# Recognition of a lipoyl-binding domain by a nanobody

An isoleucine on a loop offered a hydrophobic foothold in a largely acidic site on the target, a lipoyl-binding domain-containing protein from Lactobacillales. All structures and outcomes here were computed by a predictive model, and real binding may differ.

Target sequence: MQKEVLFPKLSEKIENGVVISLRKEIGEEIHKGEVLYEVETDKAVHEIESTDCGTVLEFKVEEGDTVTVGDVIGTIDEDGVDKNGCKN

Starting nanobody, numbered sequentially along its chain: EVQLVESGGGLVQAGGSLRLFCAASGFTVSSNHMAWLRQAPGKRREWVALILANGRTFYADSVKDRFTISRDNAKNTVSLQMNSLKPEDTAIYFCARALSPSYRLWGQGTQVTVSS

That isoleucine, target I26, met A98, S100 and Y103 of the binder's CDR3, while binder F58 in CDR2 covered nearby strands. Each candidate was made from the baseline, the best design so far, and compared with it.

## Y103M

Y103M caused a large predicted loss. The tyrosine had rested against target I26 and E58 and hydrogen-bonded to the L57 backbone. Methionine offered neither ring nor hydroxyl, and the nanobody could not be placed reliably.

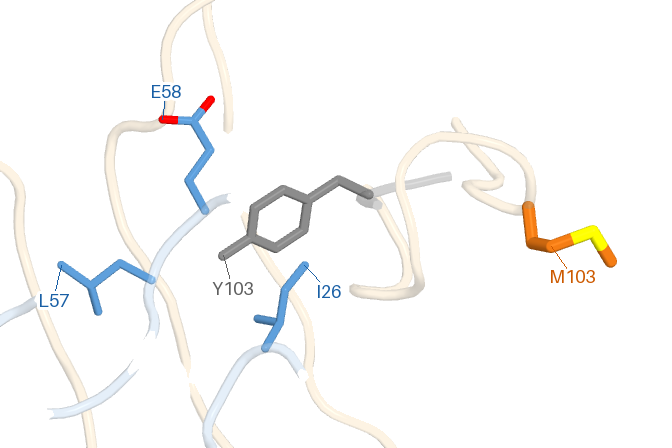
Y103M overlaid on the baseline pose, with the old side chain gray, the new one orange, and target I26, L57 and E58 blue. Here and below, any dashes link polar atoms that lie close in one sampled model; the text counts only contacts that most of the models share.

## P101S and Y103G

P101S with Y103G underperformed in silico. The mutations removed both the proline lying against target L22 and F59 and the tyrosine beside target I26. The binding geometry became uncertain, plausibly through loss of nonpolar surface.

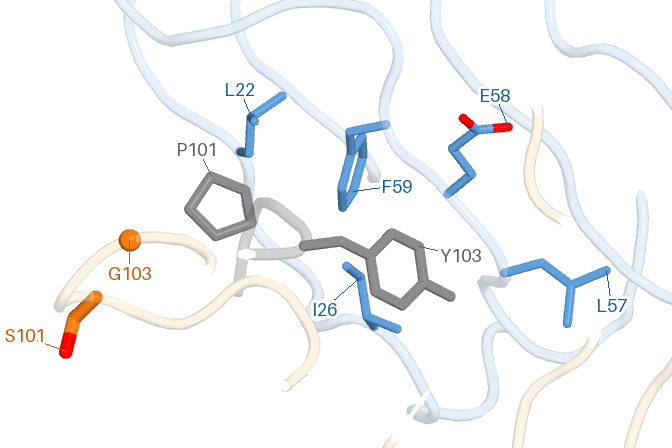
P101S and Y103G overlaid on the baseline pose, with target L22, I26, L57, E58 and F59.

## L52K and S100T

With L52K and S100T, predicted affinity was much lower. Binder L52 had grazed target G27, while S100 had contacted target E25 and hydrogen-bonded to the I26 backbone. No dependable complex emerged to implicate either the added charge or threonine's branching.

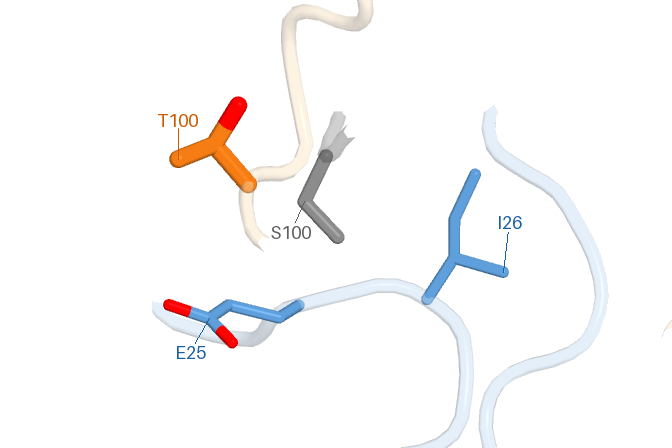
S100T beside target E25 and I26.

## H33F and S100W

H33F plus S100W underperformed badly in silico. Binder H33, in CDR1, had only skimmed target I26 and G27. Tryptophan may have crowded the loop where serine had fitted, but the arrangement was too uncertain to tell.

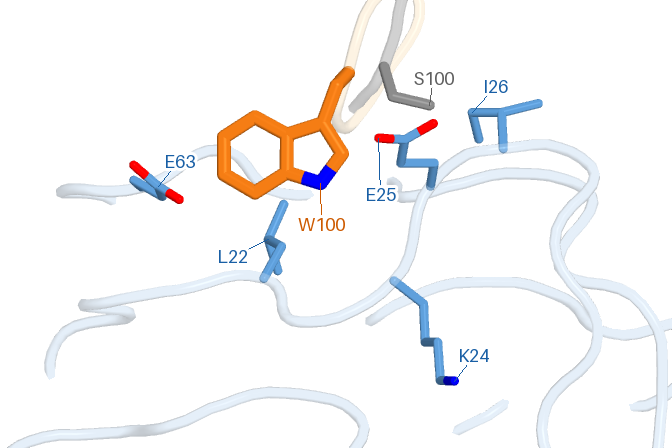
S100W among target L22, K24, E25, I26 and E63.

## L52M and S102P

Combining L52M and S102P brought a steep predicted loss. The original residues had brushed target G27 and I26, respectively, which hardly explained why no clear docking remained. Proline may have distorted CDR3.

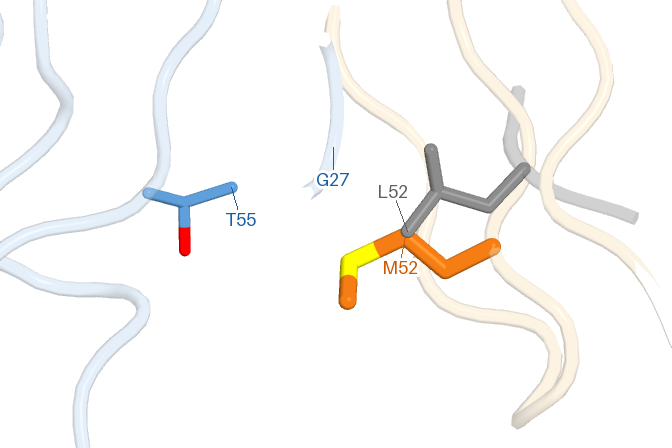
L52M near target G27 and T55.

## H33M and R56L

H33M with R56L sharply lowered predicted affinity. Binder R56, in CDR2, had hydrogen-bonded to the backbone of target G80, which a leucine side chain could not do. The complex was poorly defined, and neither mutation's share could be separated.

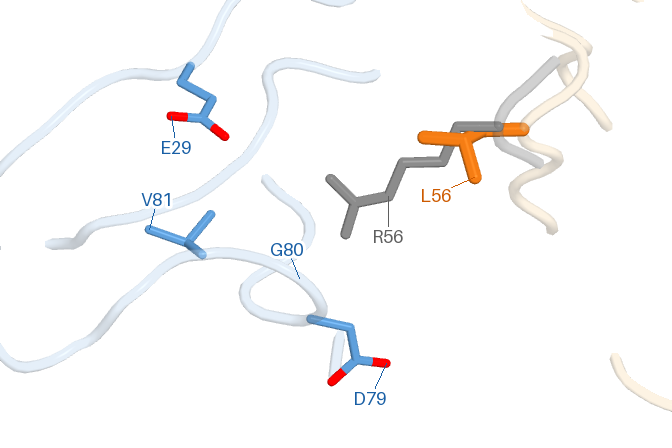
R56L with target E29, D79, G80 and V81.

## F58T

F58T produced a large predicted loss. The phenylalanine had spanned target T55, L57 and D77. Threonine was probably too small to cover this strand surface, and the nanobody's placement became doubtful.

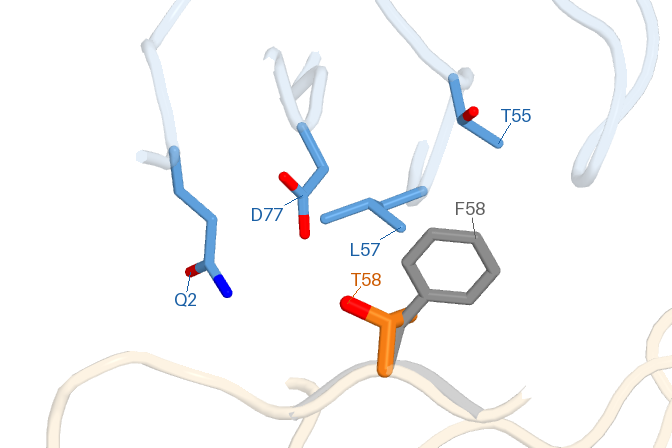
F58T overlaid on the baseline pose, with target Q2, T55, L57 and D77.

## S102T

S102T left predicted affinity essentially unchanged and was not kept. Threonine retained a glancing contact with target I26 and added one with E62, apparently too faint to matter.

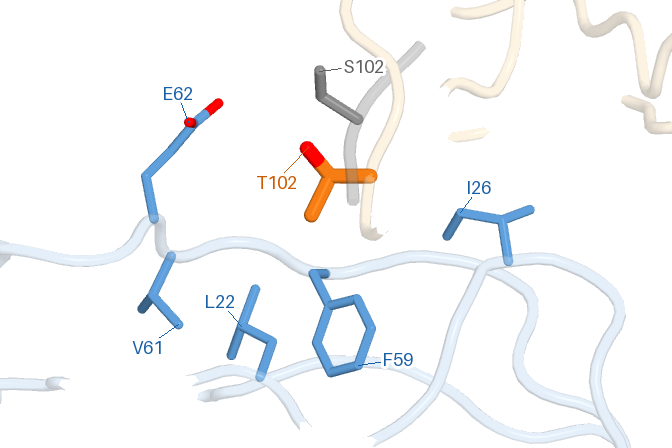
S102T among target L22, I26, F59, V61 and E62.

## Y103G

Y103G alone greatly underperformed in silico. Glycine removed the side chain that had engaged target I26, L57 and E58, leaving no trustworthy pose. The loss had been milder alongside P101S, a difference the contacts did not explain.

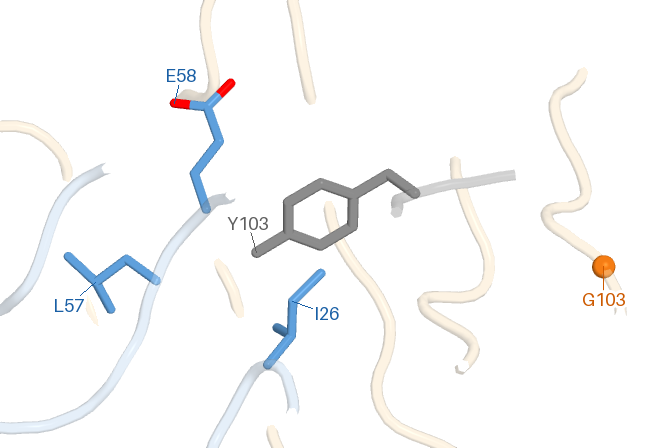
Y103G overlaid on the baseline pose, with target I26, L57 and E58.

## L50F and S102G

For L50F with S102G, predicted affinity was far lower. Binder L50, in CDR2, had lightly touched target I26 and L57. A bulkier ring there or a looser CDR3 could have accounted for the unresolved binding mode.

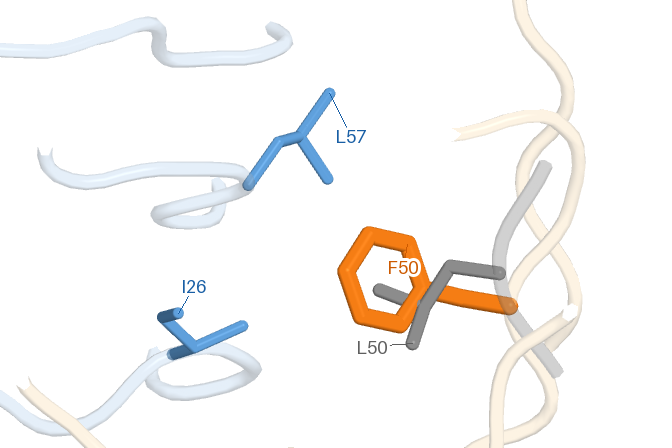
L50F beside target I26 and L57.

## L50D

L50D gave a large predicted loss. Although leucine's contact had been slight, aspartate probably paid a desolvation cost beside the target's hydrophobic I26 and L57. No reliable structure was available to confirm this.

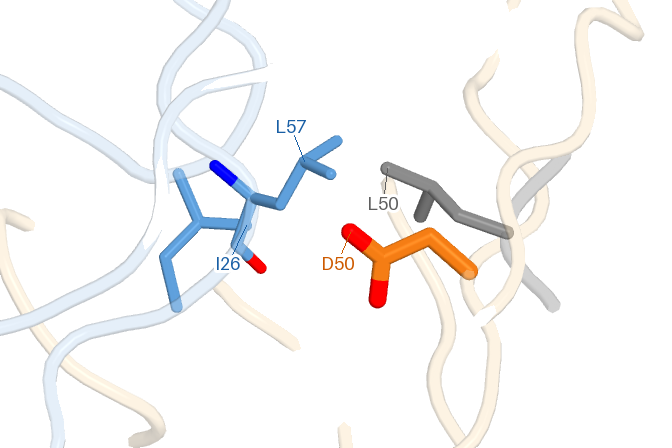
L50D beside target I26 and L57.

## A98Y and S100P

A98Y with S100P underperformed severely in silico. Both original side chains were small and sat against the target's I26 loop. Tyrosine's bulk or proline's lack of a hydrogen-bond donor may have spoiled that fit, though the new geometry was uncertain.

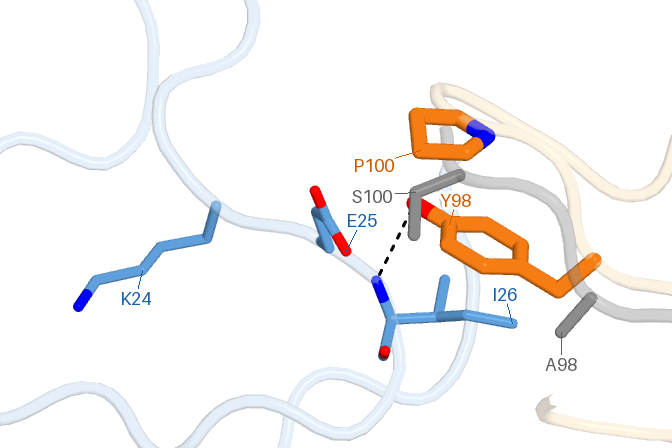
A98Y and S100P with target K24, E25 and I26.

## P101H

P101H brought a large predicted gain and became the baseline. Histidine kept proline's contacts with target L22 and F59 and added hydrogen bonds to the L22 and K24 backbones. A polar ring apparently suited this mix of hydrophobic side chains and exposed main chain.

Binder S100 also gained a backbone-to-backbone hydrogen bond with target I26 while losing its contact with E25. Framework residues W47 and D61 drew away from target Q2.

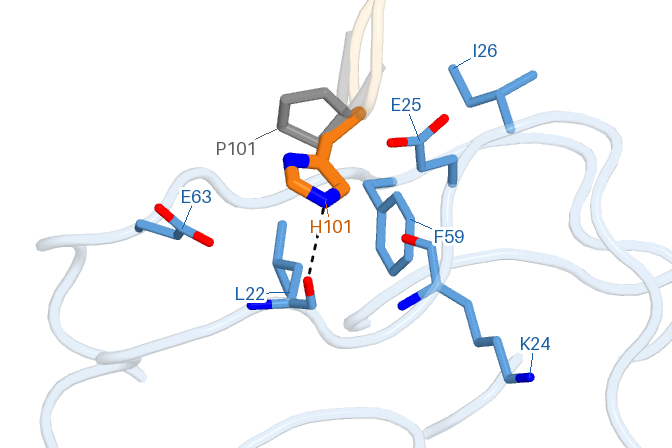
P101H among target L22, K24, E25, I26, F59 and E63.

## Y59E and S102K

Y59E with S102K outperformed the baseline in silico, and both were carried forward. Where serine had only skimmed target I26, lysine lay along target E62 and formed a salt bridge with it. Binder E59 preserved tyrosine's hydrogen bond to target Q2, made through the binder's backbone.

Binder W47 and D61 returned to Q2, with D61 adding a backbone hydrogen bond, while L52 left target G27. The salt bridge was a plausible contributor, but neither mutation was tested alone.

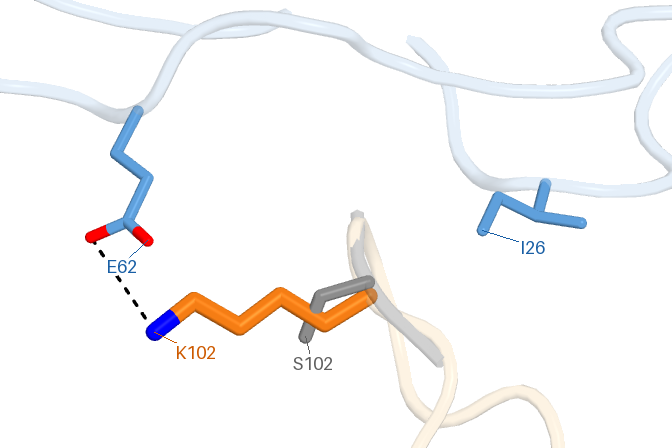
S102K with target I26 and E62.

## K102R and Y103F

After K102R and Y103F, predicted affinity was lower. Arginine maintained the salt bridge to target E62, and phenylalanine still met I26 and E58, but the hydrogen bond to the L57 backbone disappeared with the hydroxyl. Binder R56 also lost its bond to target G80. These losses may have outweighed the closer packing gained by binder L50 and L52.

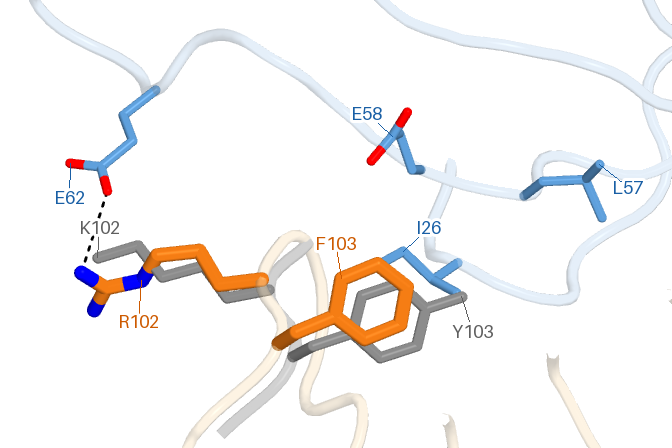
K102R and Y103F with target I26, L57, E58 and E62.

## H33Y

H33Y resulted in a predicted loss. Tyrosine sat more snugly against target I26 and G27 than histidine had, and binder R56 gained a hydrogen bond to the target's D79 backbone. These added contacts left the outcome unexplained.

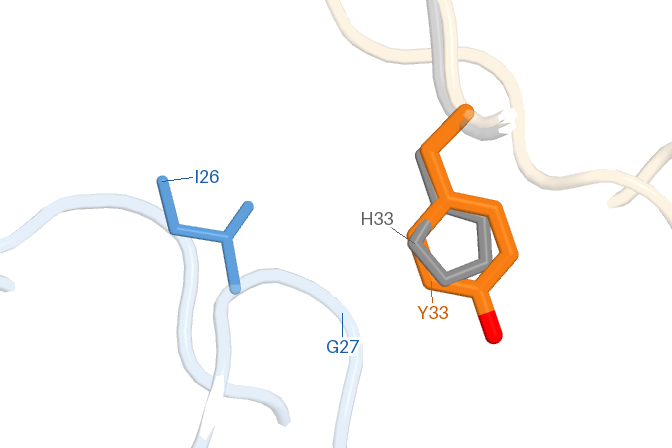
H33Y beside target I26 and G27.

## R56M and A98M

R56M with A98M drove predicted affinity far lower. In this baseline, arginine had formed a salt bridge with target E29 and both touched and hydrogen-bonded to G80. Losing its charge, or crowding target I26 with a larger residue at binder position 98, may explain why no convincing complex appeared.

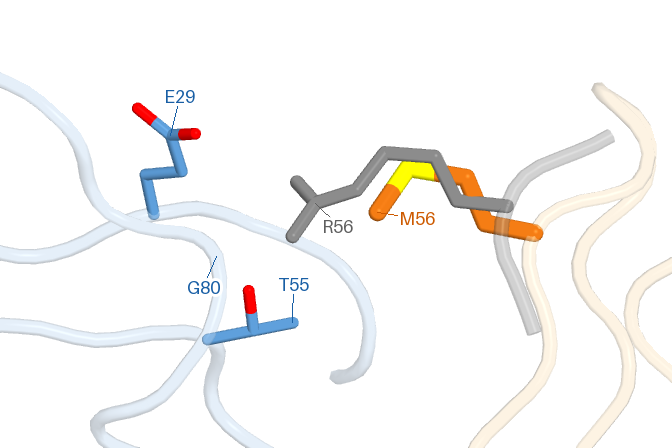
R56M with target E29, T55 and G80.

## K102F and Y103P

K102F with Y103P underperformed by a wide margin in silico. Phenylalanine spread over target L22, F59, V61 and E62 but gave up the salt bridge. Proline kept only the contact with target I26. New packing by binder W47, L50 and H101 apparently could not compensate.

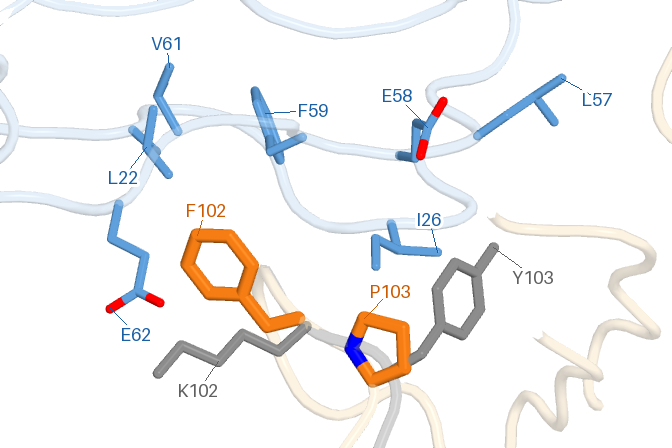
K102F and Y103P with target L22, I26, L57, E58, F59, V61 and E62.

## L99E

L99E yielded a predicted gain and was retained. Neither leucine nor glutamate at this CDR3 position touched the target consistently, so direct contacts offered no explanation. An effect on loop conformation or solvation was possible.

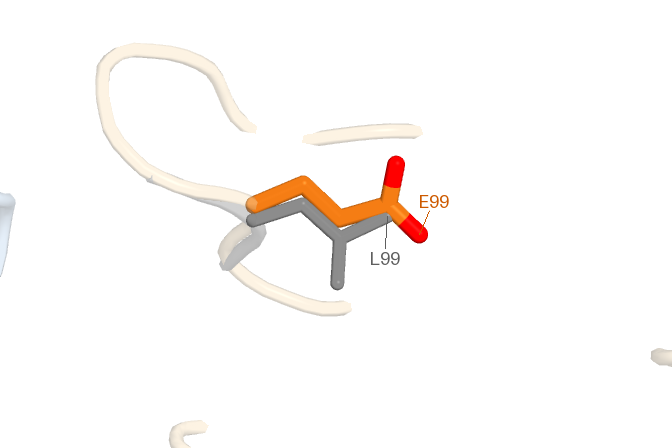
L99E, with no target residue near enough to be drawn.

## The resulting design

The best design carried Y59E, L99E, P101H and S102K. It far outperformed the starting nanobody in silico, and its interface was modelled with confidence.

Final sequence: EVQLVESGGGLVQAGGSLRLFCAASGFTVSSNHMAWLRQAPGKRREWVALILANGRTFEADSVKDRFTISRDNAKNTVSLQMNSLKPEDTAIYFCARAESHKYRLWGQGTQVTVSS

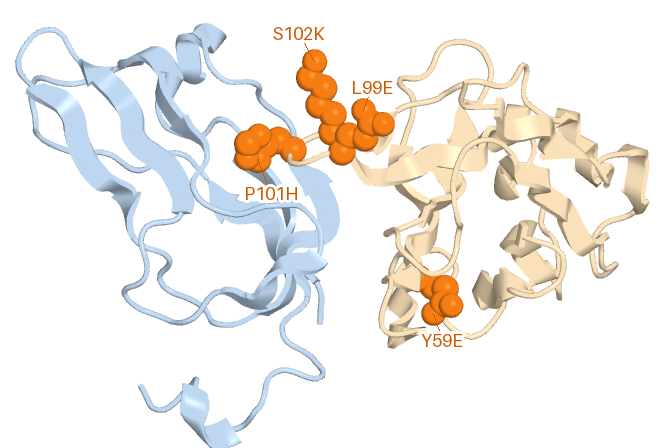
The final complex, with the target pale blue, the binder pale orange and the mutated side chains as orange spheres.

## What the target asked of a binder

The predictions favored a CDR3 that combined packing with hydrogen bonds to the target's backbone. Binder H101 did this around target L22, K24 and F59, and binder Y103 around target I26, L57 and E58. Small residues at binder positions 98 and 100 fitted against I26, although replacements there were tested only in pairs.

Around this core, the preferred design kept aromatic F58 and W47 over target L57, with nonpolar L50 nearby, and held target Q2 through the backbones of binder residues 59 and 61. Positive side chains at binder positions 56 and 102 paired with target E29 and E62. Glutamate was favored over leucine at binder position 99 despite making no steady contact.

The predictions argued against removing the rings at binder positions 58 and 103, placing an acid at 50, or enlarging H33 to tyrosine. Extra packing did not by itself ensure higher predicted affinity, particularly when a hydrogen bond or salt bridge was lost in exchange.